The starting design was a nanobody of 124 residues, set against a largely helical surface of Maestro heat-like repeat-containing protein family member 1 from Spirurina, possibly a single domain of that protein.

Target sequence: MLQTLSKLIESVYSIKPRQAEAAGLPVLWELLKTPPRSSSDPEVRDAIRHFAVTMARCLSNKTLLELSTFRISPSQKKTLQELIS

Starting nanobody: QVQLQESGGGLVQAGGSLRLSCAASGRIDSNYDMGWFRQAPGKEREFVAAIDWGDGSTYDADSVKGRFAISRDNAKNTVYLQMNSLKPEDTAVYYCAALERIVTGGRSRYETYWGQGTQVTVSS

Modelled complex:
């Protein structure tokens, strides 16, 4: 579940940043590329936003957005910017 | 600092194929991604494909999936973009890029290095 993954990443990032990134970033890219049908549900949408914000808090907004240029389209990057703003 | 040199651009008919190459100066290691971007006139630069130098994972933009393939030669510090089934919409300047992951104070940041670009023109 995204909420459990977010808590795990927050708890371990300062100790094992590469492992936290390897666990979380692929999930983030997939959510942006192929949003689940349930993402219109407010509870699911809030969980997705919280997860994206968690990744941005760990890496910084600038760093996360810079990496995203190598993973996703400009329109998907704009979605990410809205989520973490 | 990494320097990047693209080659292989040119003019090709629709339906044709072209292979781009990009050689990197210095040693590229597991902290790097290498990739390709393109920019058509009047449009923003867009991601095309990337490869994680550490584990070899590849990433493709949806617009080129199934037609373009990124690959590498580790010994030559070179990344390739095989472009098949080319369309006039693929006409653009193609840029090689490298993304260096740097861990400082227990935190990641990234540095991006850009090539000069190579023109690809697909005629109908």

Residues are numbered sequentially along each chain, without an antibody scheme. Every structure and binding outcome here was predicted, and none was measured.

The nanobody gathered framework residues Phe37 and Phe47 and CDR3 residues Ala97, Leu99 and Thr112 around the target's Phe70. Its Phe47 and Tyr59 lay against target Arg71, and its Glu44 and Glu46 against target Pro74. Its Asn31 hydrogen-bonded to target Arg18, and its Ser108 to target Tyr13 and Glu21. Each step altered the best design so far, called the parent, and every substitution was in the nanobody.

Step 1 was p.Asp33Tyr, at a CDR1 aspartate that formed a salt bridge with the target's Arg71. The variant scored far below the parent and could not be placed confidently on the target. Tyrosine is larger and uncharged, so the likely cost was the lost charge pair, perhaps with crowding.

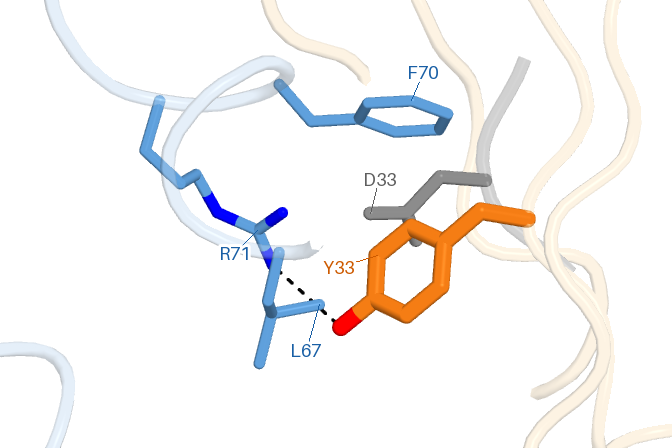
The p.Asp33Tyr site with target Leu67, Phe70 and Arg71, showing the old side chain in gray, the new one in orange and target residues in blue. The close-ups each come from a single predicted structure, whose polar contacts are dashed; the text follows the consensus of the predictions, so the two can differ.

In step 2, p.Ala98Asp replaced a CDR3 alanine that grazed target Phe70. Computed binding went down sharply, and no reliable pose emerged. A carboxylate is costly to shield from water, and probably fitted badly so near an aromatic contact.

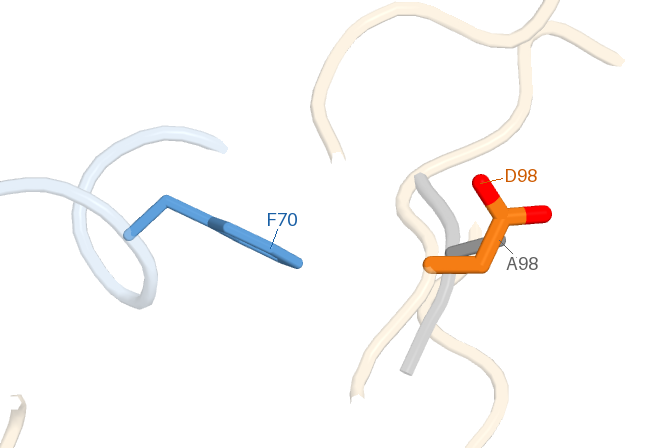
The p.Ala98Asp site beside target Phe70.

Step 3, p.Tyr110Lys, changed a CDR3 ring that rested on target Thr63 and Leu67. Predicted affinity was much lower, with the binding position left uncertain. A flexible, charged chain was presumably a poor replacement for a flat surface against leucine.

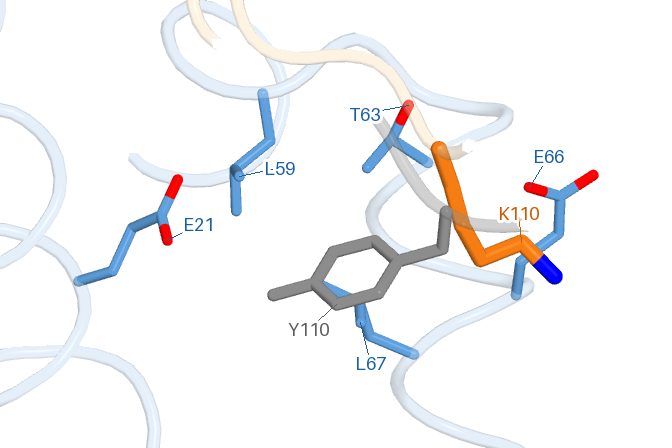
Substitution p.Tyr110Lys among target Glu21, Leu59, Thr63, Glu66 and Leu67.

Step 4 made p.Tyr110Phe at the same ring, over target Thr63 and Leu67. This variant scored above the parent and took its place. Phenylalanine kept both contacts, which suggested that the site suited an aromatic ring but was better off without the polar hydroxyl.

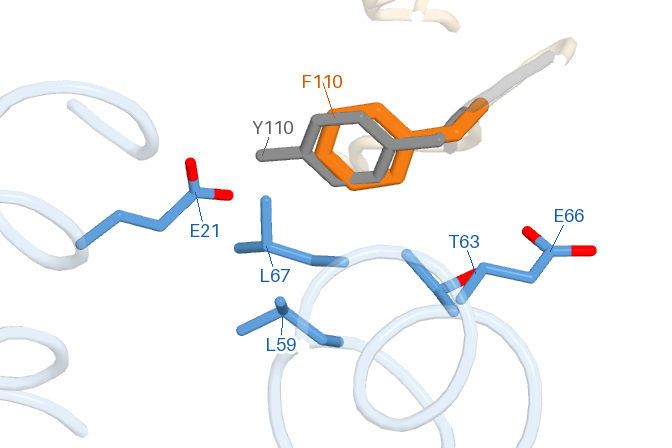
Substitution p.Tyr110Phe among target Glu21, Leu59, Thr63, Glu66 and Leu67.

Step 5 reversed a charge in CDR3 with p.Arg101Glu. The arginine had formed a salt bridge with target Glu21 while lying against target Arg18, despite their like charges. Computed binding fell steeply, and the complex had no dependable arrangement. Glutamate might have paired with Arg18, but losing the bridge and facing Glu21 with another acid apparently mattered more.

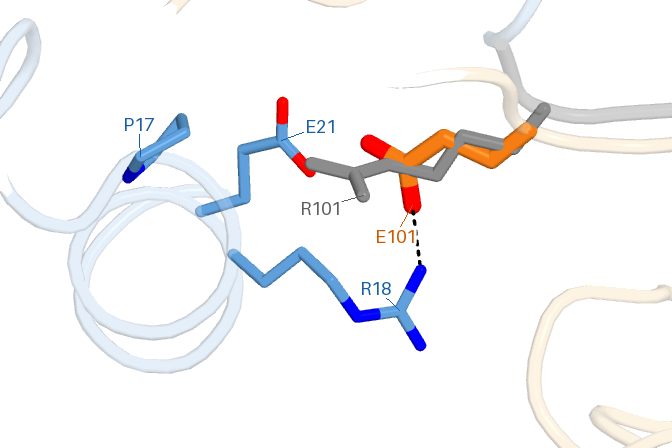
The p.Arg101Glu site with target Pro17, Arg18 and Glu21.

Step 6 repeated p.Asp33Tyr in the parent that now carried Phe110, where the aspartate still paired with target Arg71. Once again the variant scored far below the parent and lacked a trustworthy pose. The need for that charge pair seemed to persist.

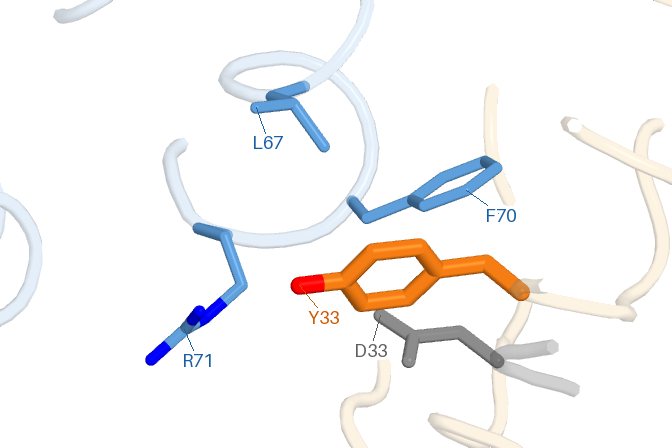
Substitution p.Asp33Tyr near target Leu67, Phe70 and Arg71.

Step 7 introduced p.Arg107Pro in CDR3. This arginine had originally hydrogen-bonded to the backbone of target Arg57 and Cys58, but in the parent it only brushed Tyr13 and the stretch from Arg57 to Ser60. Predicted affinity was lower. Proline made no lasting contact with the target, and its ring may also have constrained the loop unfavorably.

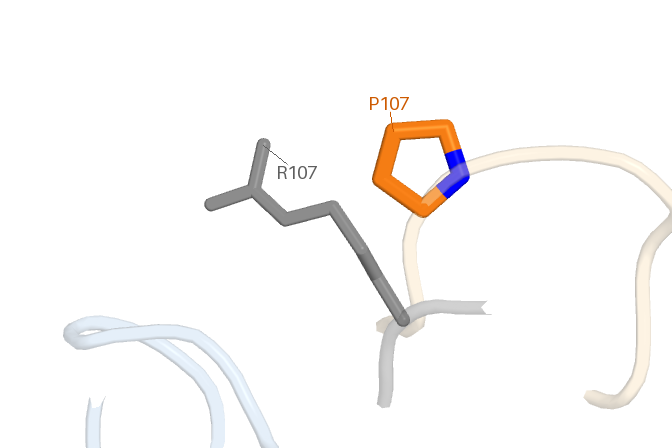
The p.Arg107Pro site, with the old binder laid onto the new pose and no target residue close enough to draw.

In step 8, p.Leu99Tyr replaced the CDR3 leucine nestled against target Leu67 and Phe70. Computed binding dropped a long way, and the prediction settled on no clear pose. Leucine probably filled a snug nonpolar space that could not take a longer, rigid ring with a hydroxyl.

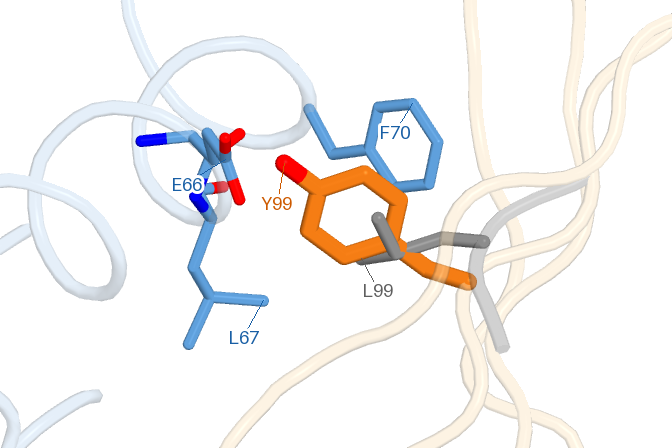
Substitution p.Leu99Tyr beside target Glu66, Leu67 and Phe70.

Step 9 combined p.Ala98Gly, p.Glu100Gln and p.Gly106Ser, all in CDR3. Ala98 had lightly touched target Phe70, Glu100 had no consistent partner, and Gly106 had skimmed target Tyr13, Ser14 and Pro17. Predicted affinity was higher, and all three were carried forward. Gly98 still grazed Phe70, while Gln100 and Ser106 held no stable contact. Elsewhere, the nanobody's Phe110 gained packing against target Glu66, and its Ser108 lost the hydrogen bond to target Glu21. The loop may have settled differently, but no single substitution could be credited.

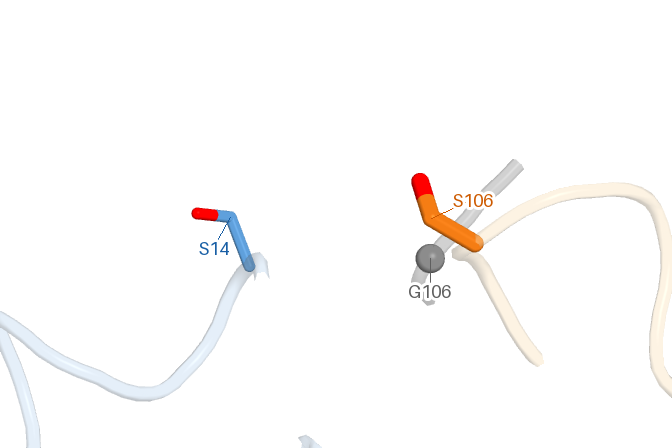
The p.Gly106Ser site near target Ser14.

Step 10, p.Asp52Gln, altered a CDR2 aspartate that had no regular contact with the target. Computed binding went up, and the variant became the parent. The longer, neutral glutamine just reached target Arg71, though so faint a contact did not fully explain the gain.

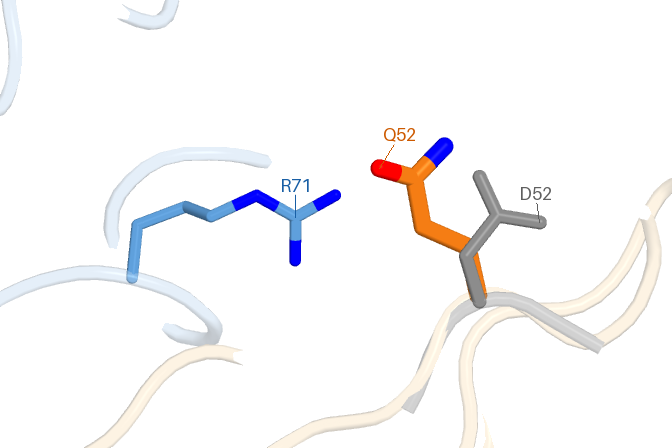
Substitution p.Asp52Gln beside target Arg71.

Step 11 brought together p.Asp33Trp, p.Gly35Leu and p.Ser106Tyr. In this parent, Asp33 bridged to target Arg71, Gly35 in CDR1 lay at the edge of target Phe70, and Ser106 brushed target Tyr13, Ser14 and Pro17. The combination scored far below the parent, with no credible placement. Removal of the salt bridge echoed the earlier results at position 33, but added bulk at any of the three sites could have contributed.

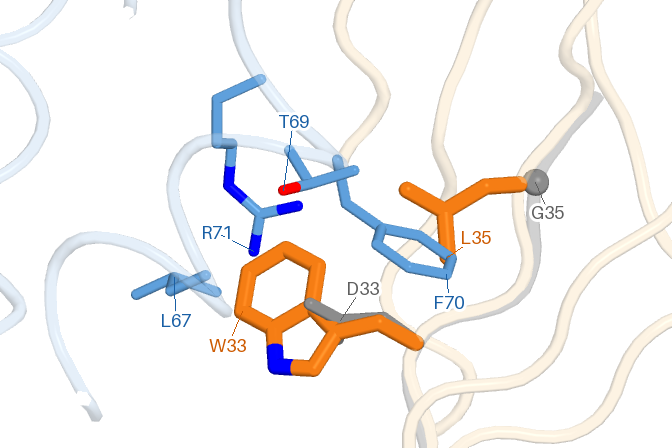
Substitutions p.Asp33Trp and p.Gly35Leu with target Leu67, Thr69, Phe70 and Arg71, the variant laid onto the earlier design's pose.

Step 12 was p.Ala50Leu, at a CDR2 alanine that packed against target Phe70. Predicted affinity was far lower, and the pose became uncertain. Both side chains are nonpolar, so size was the likely problem: a methyl group already reached the ring.

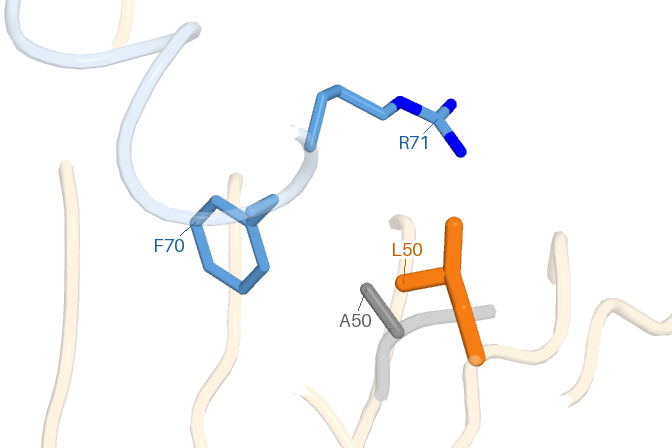
The p.Ala50Leu site with target Phe70 and Arg71.

In step 13, p.Gly98Pro changed the CDR3 glycine that skirted target Phe70. Computed binding went down heavily, leaving no well-defined complex. Proline restricts the backbone and removes its amide hydrogen. Taken with the aspartate result, this suggested a position that tolerated only small, neutral residues with an ordinary backbone amide.

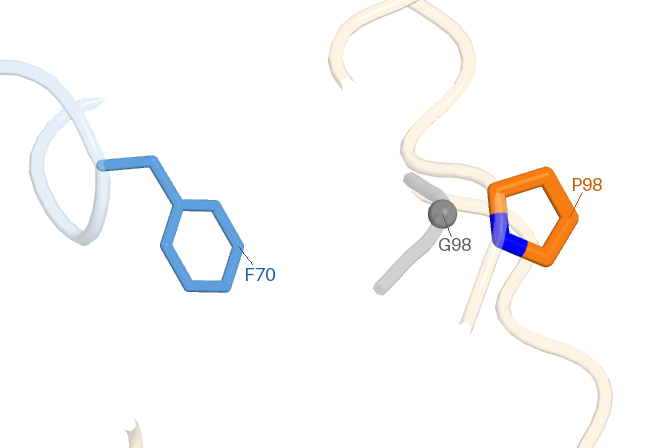
Substitution p.Gly98Pro beside target Phe70.

Step 14 made p.Ser108Asn in CDR3, where the serine's backbone now hydrogen-bonded to target Thr63. The variant scored far below the parent. Yet asparagine kept that bond and added one to target Glu21, so the contacts did not account for the loss.

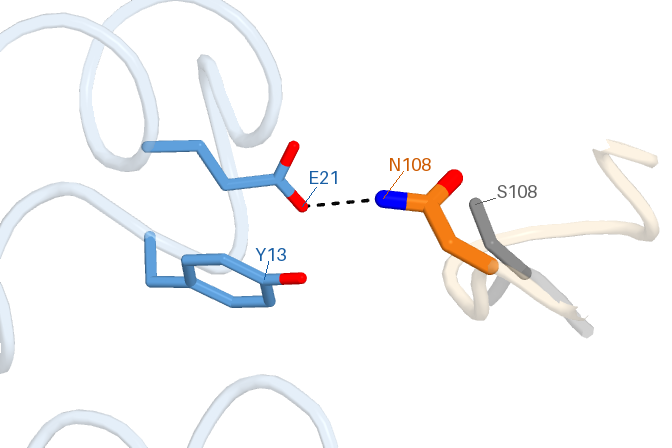
The p.Ser108Asn site with target Tyr13 and Glu21.

Step 15 joined p.Asn31Trp, p.Gly35Leu and p.Phe110Glu. Asn31 in CDR1 had been only just in contact with target Arg18, as had Gly35 with target Phe70, while Phe110 rested on target Thr63, Glu66 and Leu67. Predicted affinity was much lower, and no convincing pose was found. An acid in place of the ring, next to Glu66, was a plausible cause, although its effect could not be separated from the added bulk in CDR1.

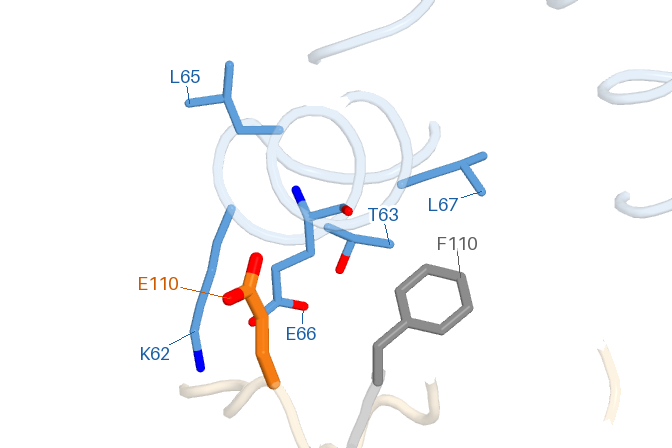
Substitution p.Phe110Glu with target Lys62, Thr63, Leu65, Glu66 and Leu67, the variant laid onto the earlier design's pose.

Step 16, p.Phe110Tyr, returned the hydroxyl to the ring lying on target Thr63, Glu66 and Leu67. Computed binding fell sharply. Tyrosine kept Thr63 and Leu67 but lost Glu66, and the nanobody's Ala50 no longer packed on target Phe70. Hydrogen bonds reappeared from its Asn31 to target Arg18 and from its Ser108 to target Glu21. The hydroxyl may have shifted the fit, trading packing for polar contacts that did not compensate.

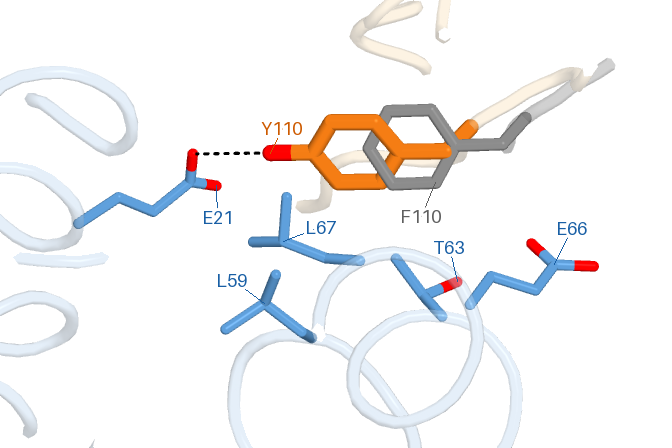
Substitution p.Phe110Tyr among target Glu21, Leu59, Thr63, Glu66 and Leu67.

The best design was therefore the product of step 10, carrying p.Asp52Gln, p.Ala98Gly, p.Glu100Gln, p.Gly106Ser and p.Tyr110Phe. It scored far above the starting nanobody, and its interface was predicted with confidence.

Final nanobody: QVQLQESGGGLVQAGGSLRLSCAASGRIDSNYDMGWFRQAPGKEREFVAAIQWGDGSTYDADSVKGRFAISRDNAKNTVYLQMNSLKPEDTAVYYCAGLQRIVTGSRSRFETYWGQGTQVTVSS

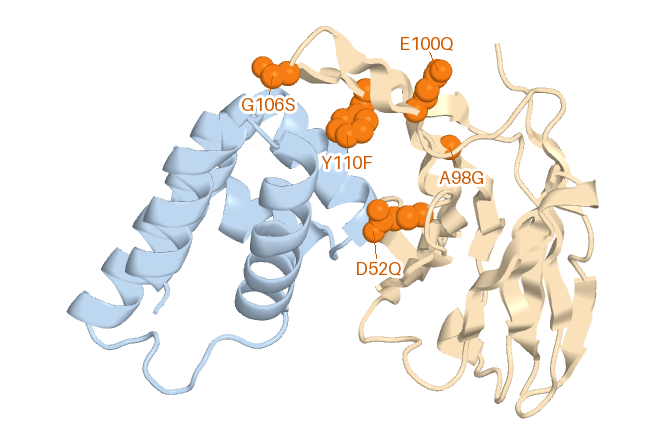
The whole final complex, with the target in pale blue, the binder in pale orange and side chains that differ from the start as orange spheres.

The predictions favored a binder that fitted closely around the target's Phe70, using Phe37, Phe47, Ala50, Ala97, Leu99 and Thr112, with phenylalanine at position 110 covering target Thr63, Glu66 and Leu67. They also favored an acid at position 33 for target Arg71 and arginine at 101 for target Glu21. Small residues suited positions 50, 98 and 108, leucine suited 99, and glutamine was preferred to aspartate at 52. The changes to avoid were loss of either salt bridge, extra bulk near target Phe70, charge at 98 or 110, a hydroxyl on the ring at 110, and proline at 98 or 107. Added hydrogen bonds were no guarantee of higher predicted affinity.